# Mutations in an antibody Fv directed at a DUF5655 domain-containing protein

A helix-borne phenylalanine, surrounded by antibody side chains in the starting model, marked the site on the target, a DUF5655 domain-containing protein from Bacillota. All structures and outcomes were computed, and none was tested experimentally.

Target sequence: MTNGDLRVKLYSFFSNHEEQISLFLAVEKMINSIGPASIEIRKSQISFGTKTKFAWVWLPQPSSKKRPENSIVLTFGVGRFIENKRIVDSVEPYPGRWTHHVIIQNEADLNKEVFTWLCEAYTFSLIRGRNRKSAFQIPFRAS

Starting Fv: VH: QVQLQHSGGGLEQPGGSLRISCAASGFTFSILFSSWVRQAPGKGLQWVSTIYNYGGFTHYADSVRGRFTVSRDTSKNMVYLQMNSLRVEDTALYYCVKANVFLLFWGQGTLVTVSS VL: DIQMTQSPATLSVSPGETVTLSCRASQSVLLLLAWYRHKAGQAPMILVSGASNLASGAPARFSGSGYGTEFTLTITSLQSEDFAVYYCLQYSGSPLTFGQGTKVEVK

Modelled complex:
Amino acid sequence: MTNGDLRVKLYSFFSNHEEQISLFLAVEKMINSIGPASIEIRKSQISFGTKTKFAWVWLPQPSSKKRPENSIVLTFGVGRFIENKRIVDSVEPYPGRWTHHVIIQNEADLNKEVFTWLCEAYTFSLIRGRNRKSAFQIPFRAS
Amino acid sequence: QVQLQHSGGGLEQPGGSLRISCAASGFTFSILFSSWVRQAPGKGLQWVSTIYNYGGFTHYADSVRGRFTVSRDTSKNMVYLQMNSLRVEDTALYYCVKANVFLLFWGQGTLVTVSS
Amino acid sequence: DIQMTQSPATLSVSPGETVTLSCRASQSVLLLLAWYRHKAGQAPMILVSGASNLASGAPARFSGSGYGTEFTLTITSLQSEDFAVYYCLQYSGSPLTFGQGTKVEVK
Repeated sequence: MTNGDLRVKLYSFFSNHEEQISLFLAVEKMINSIGPASIEIRKSQISFGTKTKFAWVWLPQPSSKKRPENSIVLTFGVGRFIENKRIVDSVEPYPGRWTHHVIIQNEADLNKEVFTWLCEAYTFSLIRGRNRKSAFQIPFRAS
Repeated sequence: QVQLQHSGGGLEQPGGSLRISCAASGFTFSILFSSWVRQAPGKGLQWVSTIYNYGGFTHYADSVRGRFTVSRDTSKNMVYLQMNSLRVEDTALYYCVKANVFLLFWGQGTLVTVSS
Repeated sequence: DIQMTQSPATLSVSPGETVTLSCRASQSVLLLLAWYRHKAGQAPMILVSGASNLASGAPARFSGSGYGTEFTLTITSLQSEDFAVYYCLQYSGSPLTFGQGTKVEVK
């Protein structure tokens, strides 16, 4: 799939809402600084993955006071519950697998705390996709 | 092969300043963070500071906060430590540590000596 | 801060033996654990990072294992240069934190 095809799907997903697209691109920039990740755009969500998915972006519900207009929802998957005021919702869909939801209204909301959570989610996704004793399938190489 | 090359270091008086740096080469991946770790004579390793490539987020040990500044130049794969208001207890071999989200790499160190 | 606890504090062993060293983290560090060897008068030498990945230049007799909070370093066929102090360190969070070390000494 070409980058042009991905951009068309991205703009369609956000209905050409430039503020939300700009927030998504800031999330993508943050994730790319951690390591290589695939992007999959579906009707209701955009996902980031290694062999398994570790982060998602989706649109806020229009009438929710917890999800302001012109924002995006960033979701990340880790192996633990996180209690923090930035997290608006948490779900444990499987034992030992948590998803946490964060509202992103501006680029400053992508701070050190969110960055650290995405790093943990990225690393956790590598372990879920392989034997815990081995990391030979991770995309990083020394040389 | 990944290589971390140190530069700077040397002798300085208490109250003086020094800048040390570390360049990385031979890697095919993005560096997530760089840290400075030091070893004083006869002592174990002590973490000094960390900087993340994204956002330039920084953290400092209490013993150096306000005196040391860590910075980076991501285009040159460089990390720097500016050491001001040096004290005798800052005398140590300073190591550059770099990591991606999985692997950690360690330099050979550069000596900083602070004495009258 | 994540506390790292090593055991035992000291191992007295003979050359050629196989030894296993332990490191425990106060909270999960996933796989972000490294082992290094420190001999008097020498720079620290990284042996393993990512819990189980042998570092470039480290002898093949070293291997690491573990996940989460429990980690081990194994040295097979211990050589004379292996009598040293071994440390674990975590790089899951800042600050980086270090174990207090395990001294491997001649019986």

Heavy- and light-chain residues carry the prefixes H: and L:, and target residues carry none. Numbering is sequential along each chain.

## 1. H:Leu32→Phe/H:Tyr54→Phe

With H:Leu32→Phe/H:Tyr54→Phe, the binder was expected to bind far less tightly than the starting design. H:Leu32 (CDR-H1) had touched Ile34, Phe115 and Cys119, and H:Tyr54 (CDR-H2) had touched Lys29, Met30, Ser33 and Phe115. No reliable pose emerged. Added bulk, the lost hydroxyl or both may have been responsible.

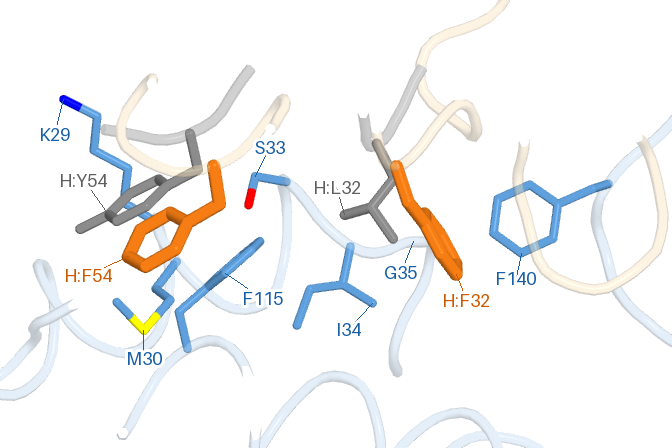
H:Leu32→Phe/H:Tyr54→Phe on the earlier pose, with old side chains gray, new ones orange and target residues, including Met30, Ile34 and Phe115, blue. These views use one predicted model apiece and draw its polar contacts as dashes; the text counts only contacts that most of the models share.

## 2. L:Leu30→Lys

With L:Leu30→Lys applied, predicted binding was greatly reduced. This CDR-L1 leucine had rested against Thr123 and Ile127, and the variant could not be placed with confidence. That largely nonpolar patch probably offered little compensation for desolvating a charge.

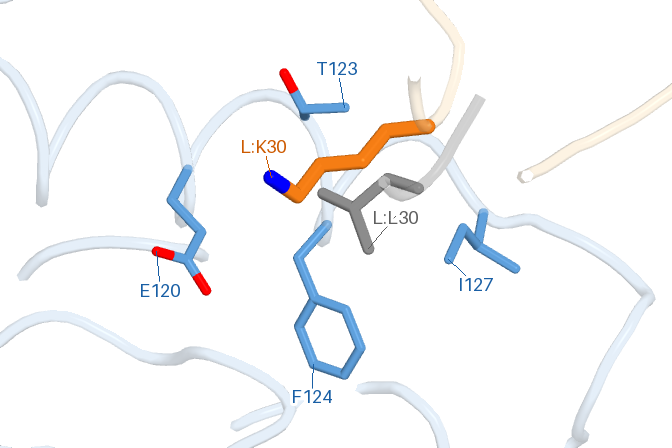
L:Leu30→Lys beside Glu120, Thr123 and Ile127.

## 3. H:Phe29→Gly/H:Tyr54→Glu

Predicted affinity for H:Phe29→Gly/H:Tyr54→Glu was compromised. H:Phe29 (CDR-H1) had lain against Phe140 and Arg141. Glycine removed that ring, while glutamate introduced a charge where tyrosine had met Met30 and Phe115. Either change could have cost hydrophobic packing, but the new pose was uncertain.

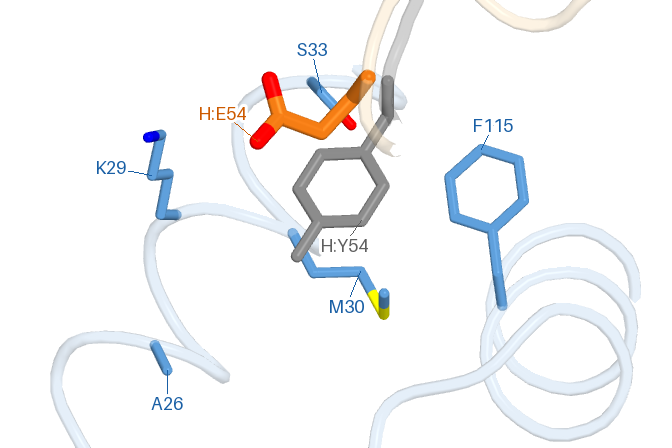
H:Tyr54→Glu with Lys29, Met30, Ser33 and Phe115.

## 4. H:Val101→Asp/L:Ser52→Gln

In short, H:Val101→Asp/L:Ser52→Gln was predicted to be far worse. H:Val101 (CDR-H3) had sat among Ile34, Tyr122 and Phe140, whereas L:Ser52 (CDR-L2) had no consistent contact. No dependable pose resulted. A carboxylate in hydrophobic surroundings seemed the likelier cause, although it was not tested alone.

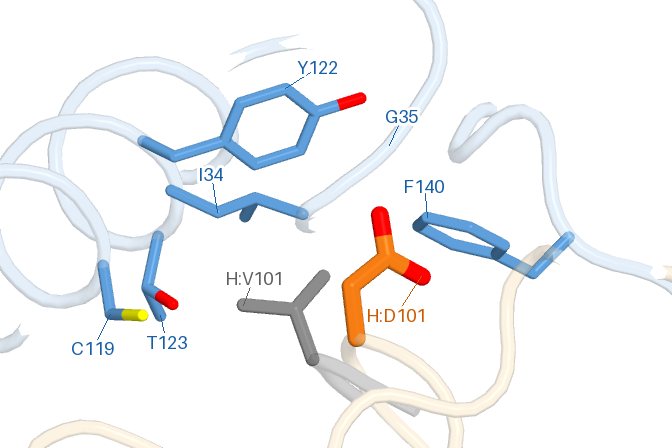
H:Val101→Asp on the earlier pose, with Ile34, Tyr122 and Phe140.

## 5. H:Tyr52→Leu/H:Phe57→Leu

Computationally, the binder carrying H:Tyr52→Leu/H:Phe57→Leu bound much less favorably than the running best. Both CDR-H2 rings had met Phe115, and H:Phe57 had also reached Asn111 and Lys112. The variant had no well-defined pose, suggesting that leucine, though hydrophobic, could not replace at least one flat aromatic face.

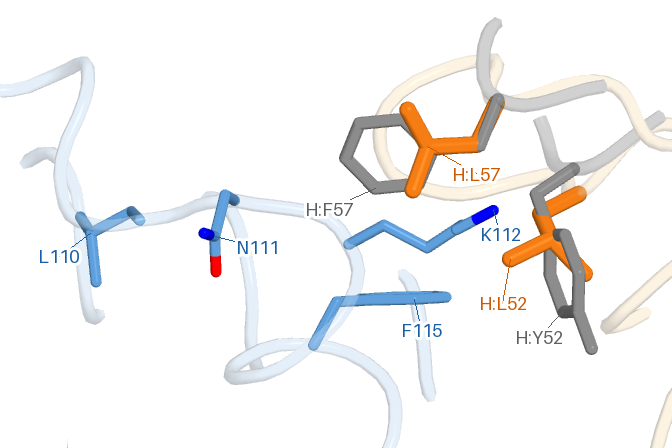
H:Tyr52→Leu/H:Phe57→Leu on the earlier pose, with Asn111, Lys112 and Phe115.

## 6. H:Leu32→Asn

On making H:Leu32→Asn, predicted binding stayed about level. Packing against Ile34, Phe115 and Cys119 gave way to a hydrogen bond to the Ile34 backbone, in a different pose. The rearrangement may have offset the lost packing. The starting design remained the running best.

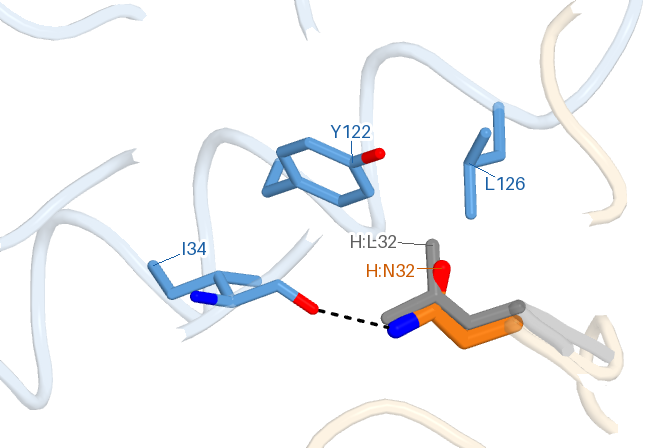
H:Leu32→Asn with Ile34, Tyr122 and Leu126, the old binder superposed on the new pose.

## 7. H:Phe29→Leu/L:Leu30→Asp

With H:Phe29→Leu/L:Leu30→Asp, the binder was expected to bind far more weakly. The mutations removed the ring beside Phe140 and Arg141 and put a charge where leucine had met Thr123 and Ile127. No trustworthy pose was found. The result was consistent with variant 2, though H:Phe29→Leu may have contributed.

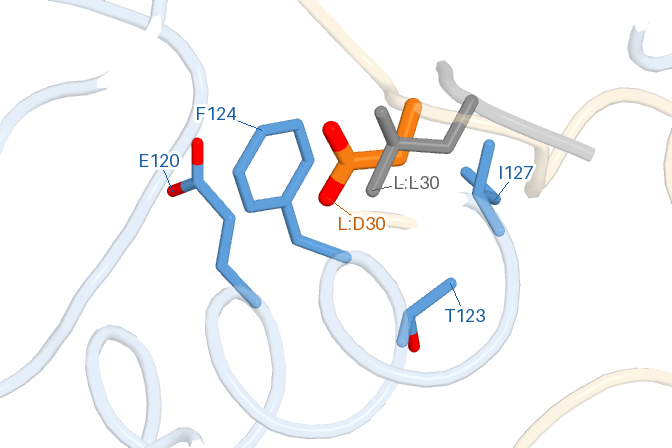
L:Leu30→Asp beside Glu120, Thr123 and Ile127.

## 8. H:Ser30→Asn/H:Tyr54→Trp

With H:Ser30→Asn/H:Tyr54→Trp applied, predicted binding was enhanced, and both mutations were carried forward. H:Ser30 (CDR-H1) had only grazed Ser33, whereas the longer asparagine hydrogen-bonded to the Asn32 backbone. H:Trp54 kept Met30, Ser33 and Phe115 and traded Lys29 for Asn111.

The pose shifted, bringing H:Phe102 onto Tyr122 and L:Leu31 onto Leu126, while parting H:Leu32 from Cys119, H:Phe57 from Asn111 and H:Val101 from Ile34. The gain could not be assigned to either mutation alone.

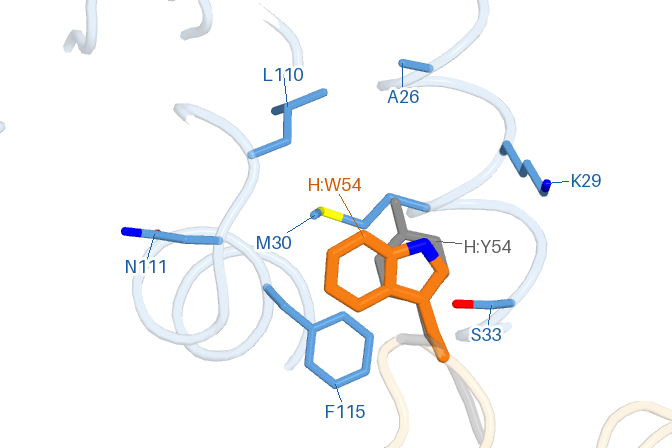
H:Tyr54→Trp with Met30, Ser33, Asn111 and Phe115.

## 9. H:Phe57→Trp/H:Phe105→Glu

Predicted affinity for H:Phe57→Trp/H:Phe105→Glu was improved, making this the running best. H:Trp57 retained Lys112 and Phe115 and reached Asn111. Position H:105 (CDR-H3) made no persistent contact immediately before or after. The broader indole was a plausible explanation, but an indirect effect of glutamate remained possible.

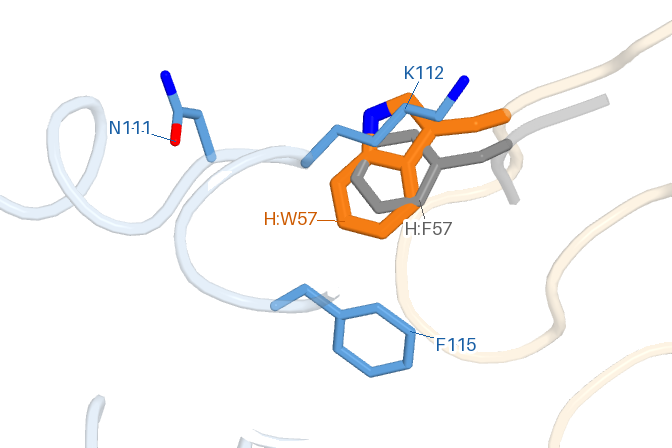
H:Phe57→Trp with Asn111, Lys112 and Phe115.

## 10. H:Trp57→Phe/H:Phe102→Val

Put simply, H:Trp57→Phe/H:Phe102→Val was predicted to be worse. The smaller ring at H:57 lost Asn111. In CDR-H3, H:Phe102 had covered Tyr122 and Leu126, but valine merely brushed Leu126. Elsewhere, H:Trp54 gained Leu110 and Asn111, and L:Leu30 lost Glu120. Shrinking either side chain may have removed useful packing.

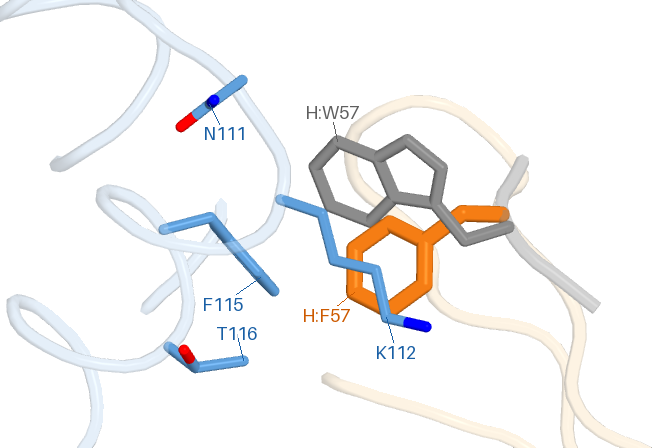
H:Trp57→Phe with Asn111, Lys112 and Phe115.

## 11. H:Phe102→Tyr

Computationally, the binder carrying H:Phe102→Tyr bound more favorably than the running best and replaced it. The ring stayed against Tyr122 and Leu126, and the residue gained a hydrogen bond to Tyr122. The hydroxyl probably helped by adding a polar interaction without sacrificing packing.

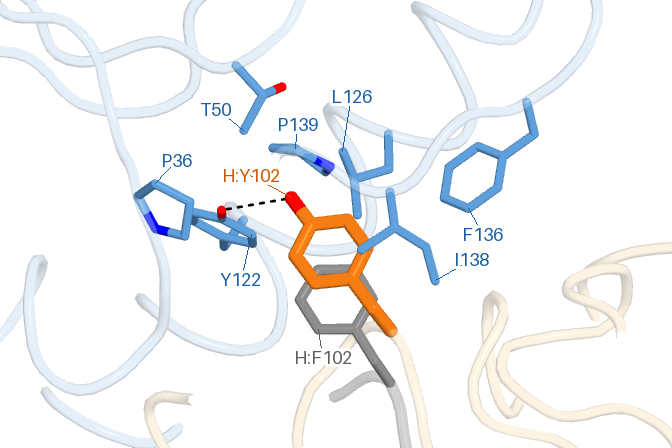
H:Phe102→Tyr with Pro36, Tyr122 and Leu126.

## 12. H:Trp54→Tyr

On making H:Trp54→Tyr, predicted binding went up, and the reversion was kept. In this background both residues touched Lys29, Met30, Ser33 and Phe115, so contacts did not explain the difference. The result suggested, without proving, that H:Asn30 had supplied the gain in variant 8.

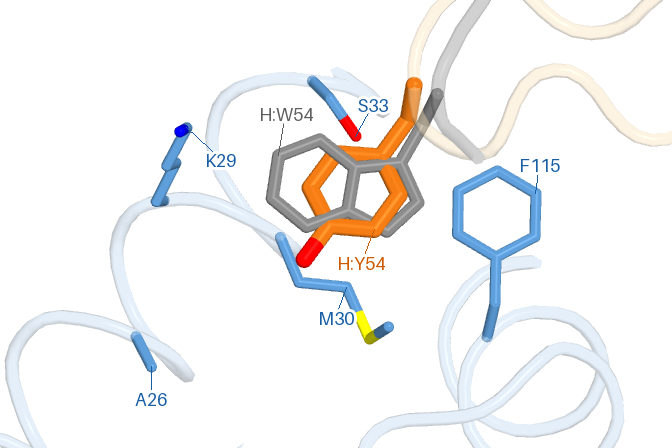
H:Trp54→Tyr with Lys29, Met30, Ser33 and Phe115.

## 13. H:Leu32→Phe/L:Ala51→Phe

With H:Leu32→Phe/L:Ala51→Phe, the binder was expected to bind far less tightly. H:Phe32 kept Ile34 but exchanged Phe115 for Cys119. L:Ala51 (CDR-L2) had scarcely reached Arg130, whereas phenylalanine pressed against Ile127 and Arg130.

The pose moved, and despite new contacts elsewhere, H:Tyr102 lost its packing against Tyr122 and L:Leu31 left Thr123 and Leu126. Either ring might have displaced the binder, although H:Leu32→Phe had also featured in variant 1.

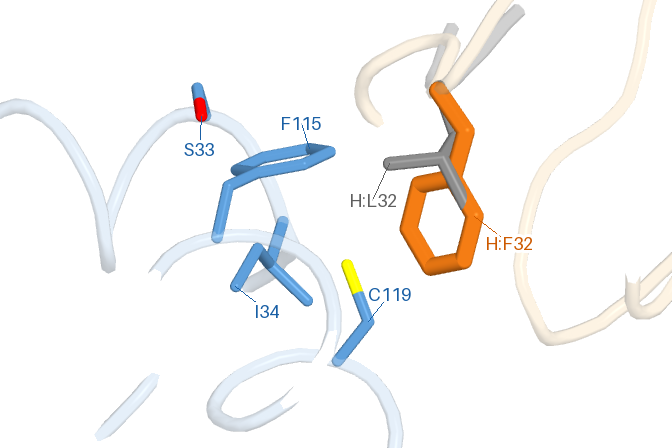
H:Leu32→Phe with Ile34, Phe115 and Cys119.

## 14. L:Leu30→Ile/L:Leu31→Phe

With L:Leu30→Ile/L:Leu31→Phe applied, predicted binding was sharply reduced. L:Ile30 kept Thr123 and gained Phe124 but lost Glu120 and Ile127. L:Phe31 kept Thr123, Leu126 and Ile127 but lost Arg130. In the shifted pose, H:Tyr102 neither packed against nor hydrogen-bonded to Tyr122. Both replacements were hydrophobic, so shape apparently mattered in CDR-L1.

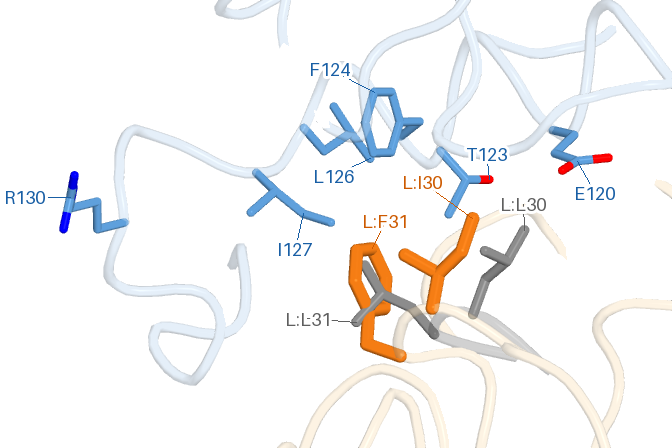
L:Leu30→Ile/L:Leu31→Phe with Thr123, Phe124, Leu126 and Ile127.

## 15. H:Val101→Ala

Predicted affinity for H:Val101→Ala was compromised. Alanine still touched Tyr122, and its backbone gained a hydrogen bond to Thr123. However, the pose shifted: H:Phe29 left Pro36, H:Leu32 traded Phe115 for Cys119, and H:Tyr102 lost its hydrogen bond to Tyr122. Valine's bulk may have held these neighbors in register.

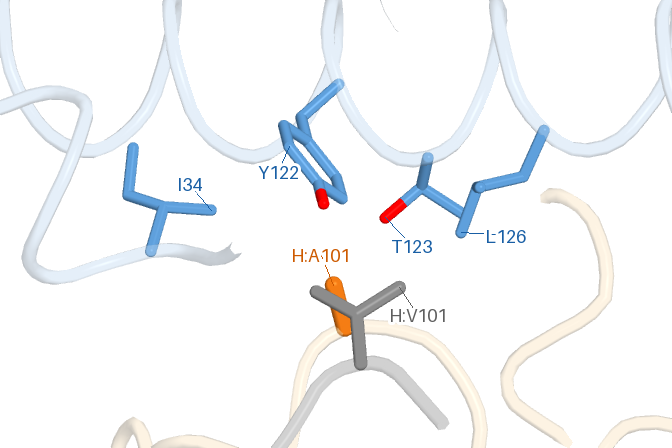
H:Val101→Ala with Ile34, Tyr122 and Thr123.

## 16. H:Val101→Thr

In brief, H:Val101→Thr was predicted to be far worse. Threonine likewise kept Tyr122 and hydrogen-bonded through its backbone to Thr123, but the pose shifted and H:Tyr102 lost both its hydrogen bond and its packing against Tyr122 and Leu126. Because threonine resembles valine in size, polarity was the probable cause, in keeping with variant 4.

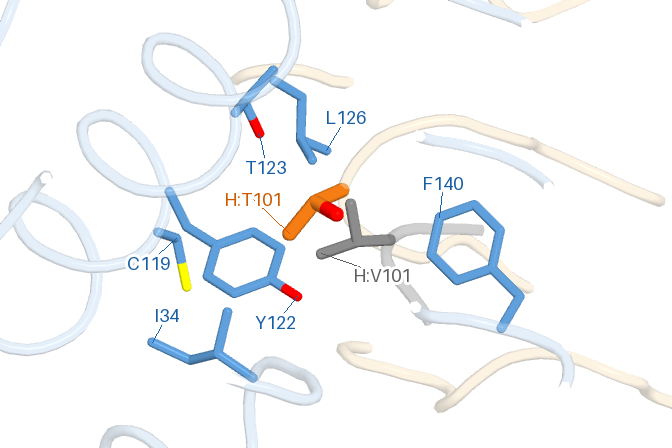
H:Val101→Thr with Ile34, Tyr122, Thr123 and Leu126.

## The final design and the target's preferences

Variant 12 was the overall best, with a confidently modelled interface and far better predicted binding than the start. It carried H:Ser30→Asn/H:Phe57→Trp/H:Phe102→Tyr/H:Phe105→Glu.

Final Fv: VH: QVQLQHSGGGLEQPGGSLRISCAASGFTFNILFSSWVRQAPGKGLQWVSTIYNYGGWTHYADSVRGRFTVSRDTSKNMVYLQMNSLRVEDTALYYCVKANVYLLEWGQGTLVTVSS VL: DIQMTQSPATLSVSPGETVTLSCRASQSVLLLLAWYRHKAGQAPMILVSGASNLASGAPARFSGSGYGTEFTLTITSLQSEDFAVYYCLQYSGSPLTFGQGTKVEVK

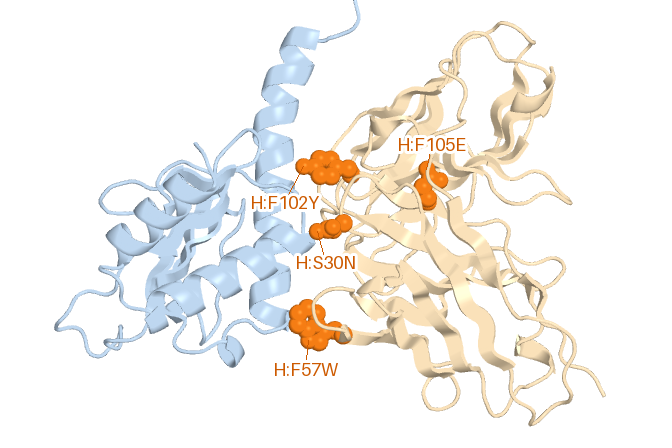
The final complex, with the target pale blue, the binder pale orange and side chains differing from the start as orange spheres.

The predictions favored a closely fitted hydrophobic surface supplemented by hydrogen bonds. Around Phe115, they favored aromatics at H:52, H:54 and H:57, with tyrosine preferred to tryptophan at H:54 and tryptophan probably helpful at H:57. H:Leu32 bridged Ile34 and Phe115, although asparagine did about as well in another pose. At Tyr122, they favored valine at H:101 and tyrosine at H:102. Along Thr123, Leu126 and Ile127, they favored the leucine pair at L:30 and L:31. Further hydrogen bonds ran from H:Asn30 to the Asn32 backbone and from H:His59 to Lys112, though neither was tested in isolation.

The predictions disfavored charge at L:30 and a smaller or polar residue at H:101. Paired mutations also cautioned against phenylalanine at H:32, removing CDR-H2 rings and reshaping the CDR-L1 leucines. New contacts did not improve predicted binding when they came with a shift that loosened the hold of H:Tyr102 on Tyr122.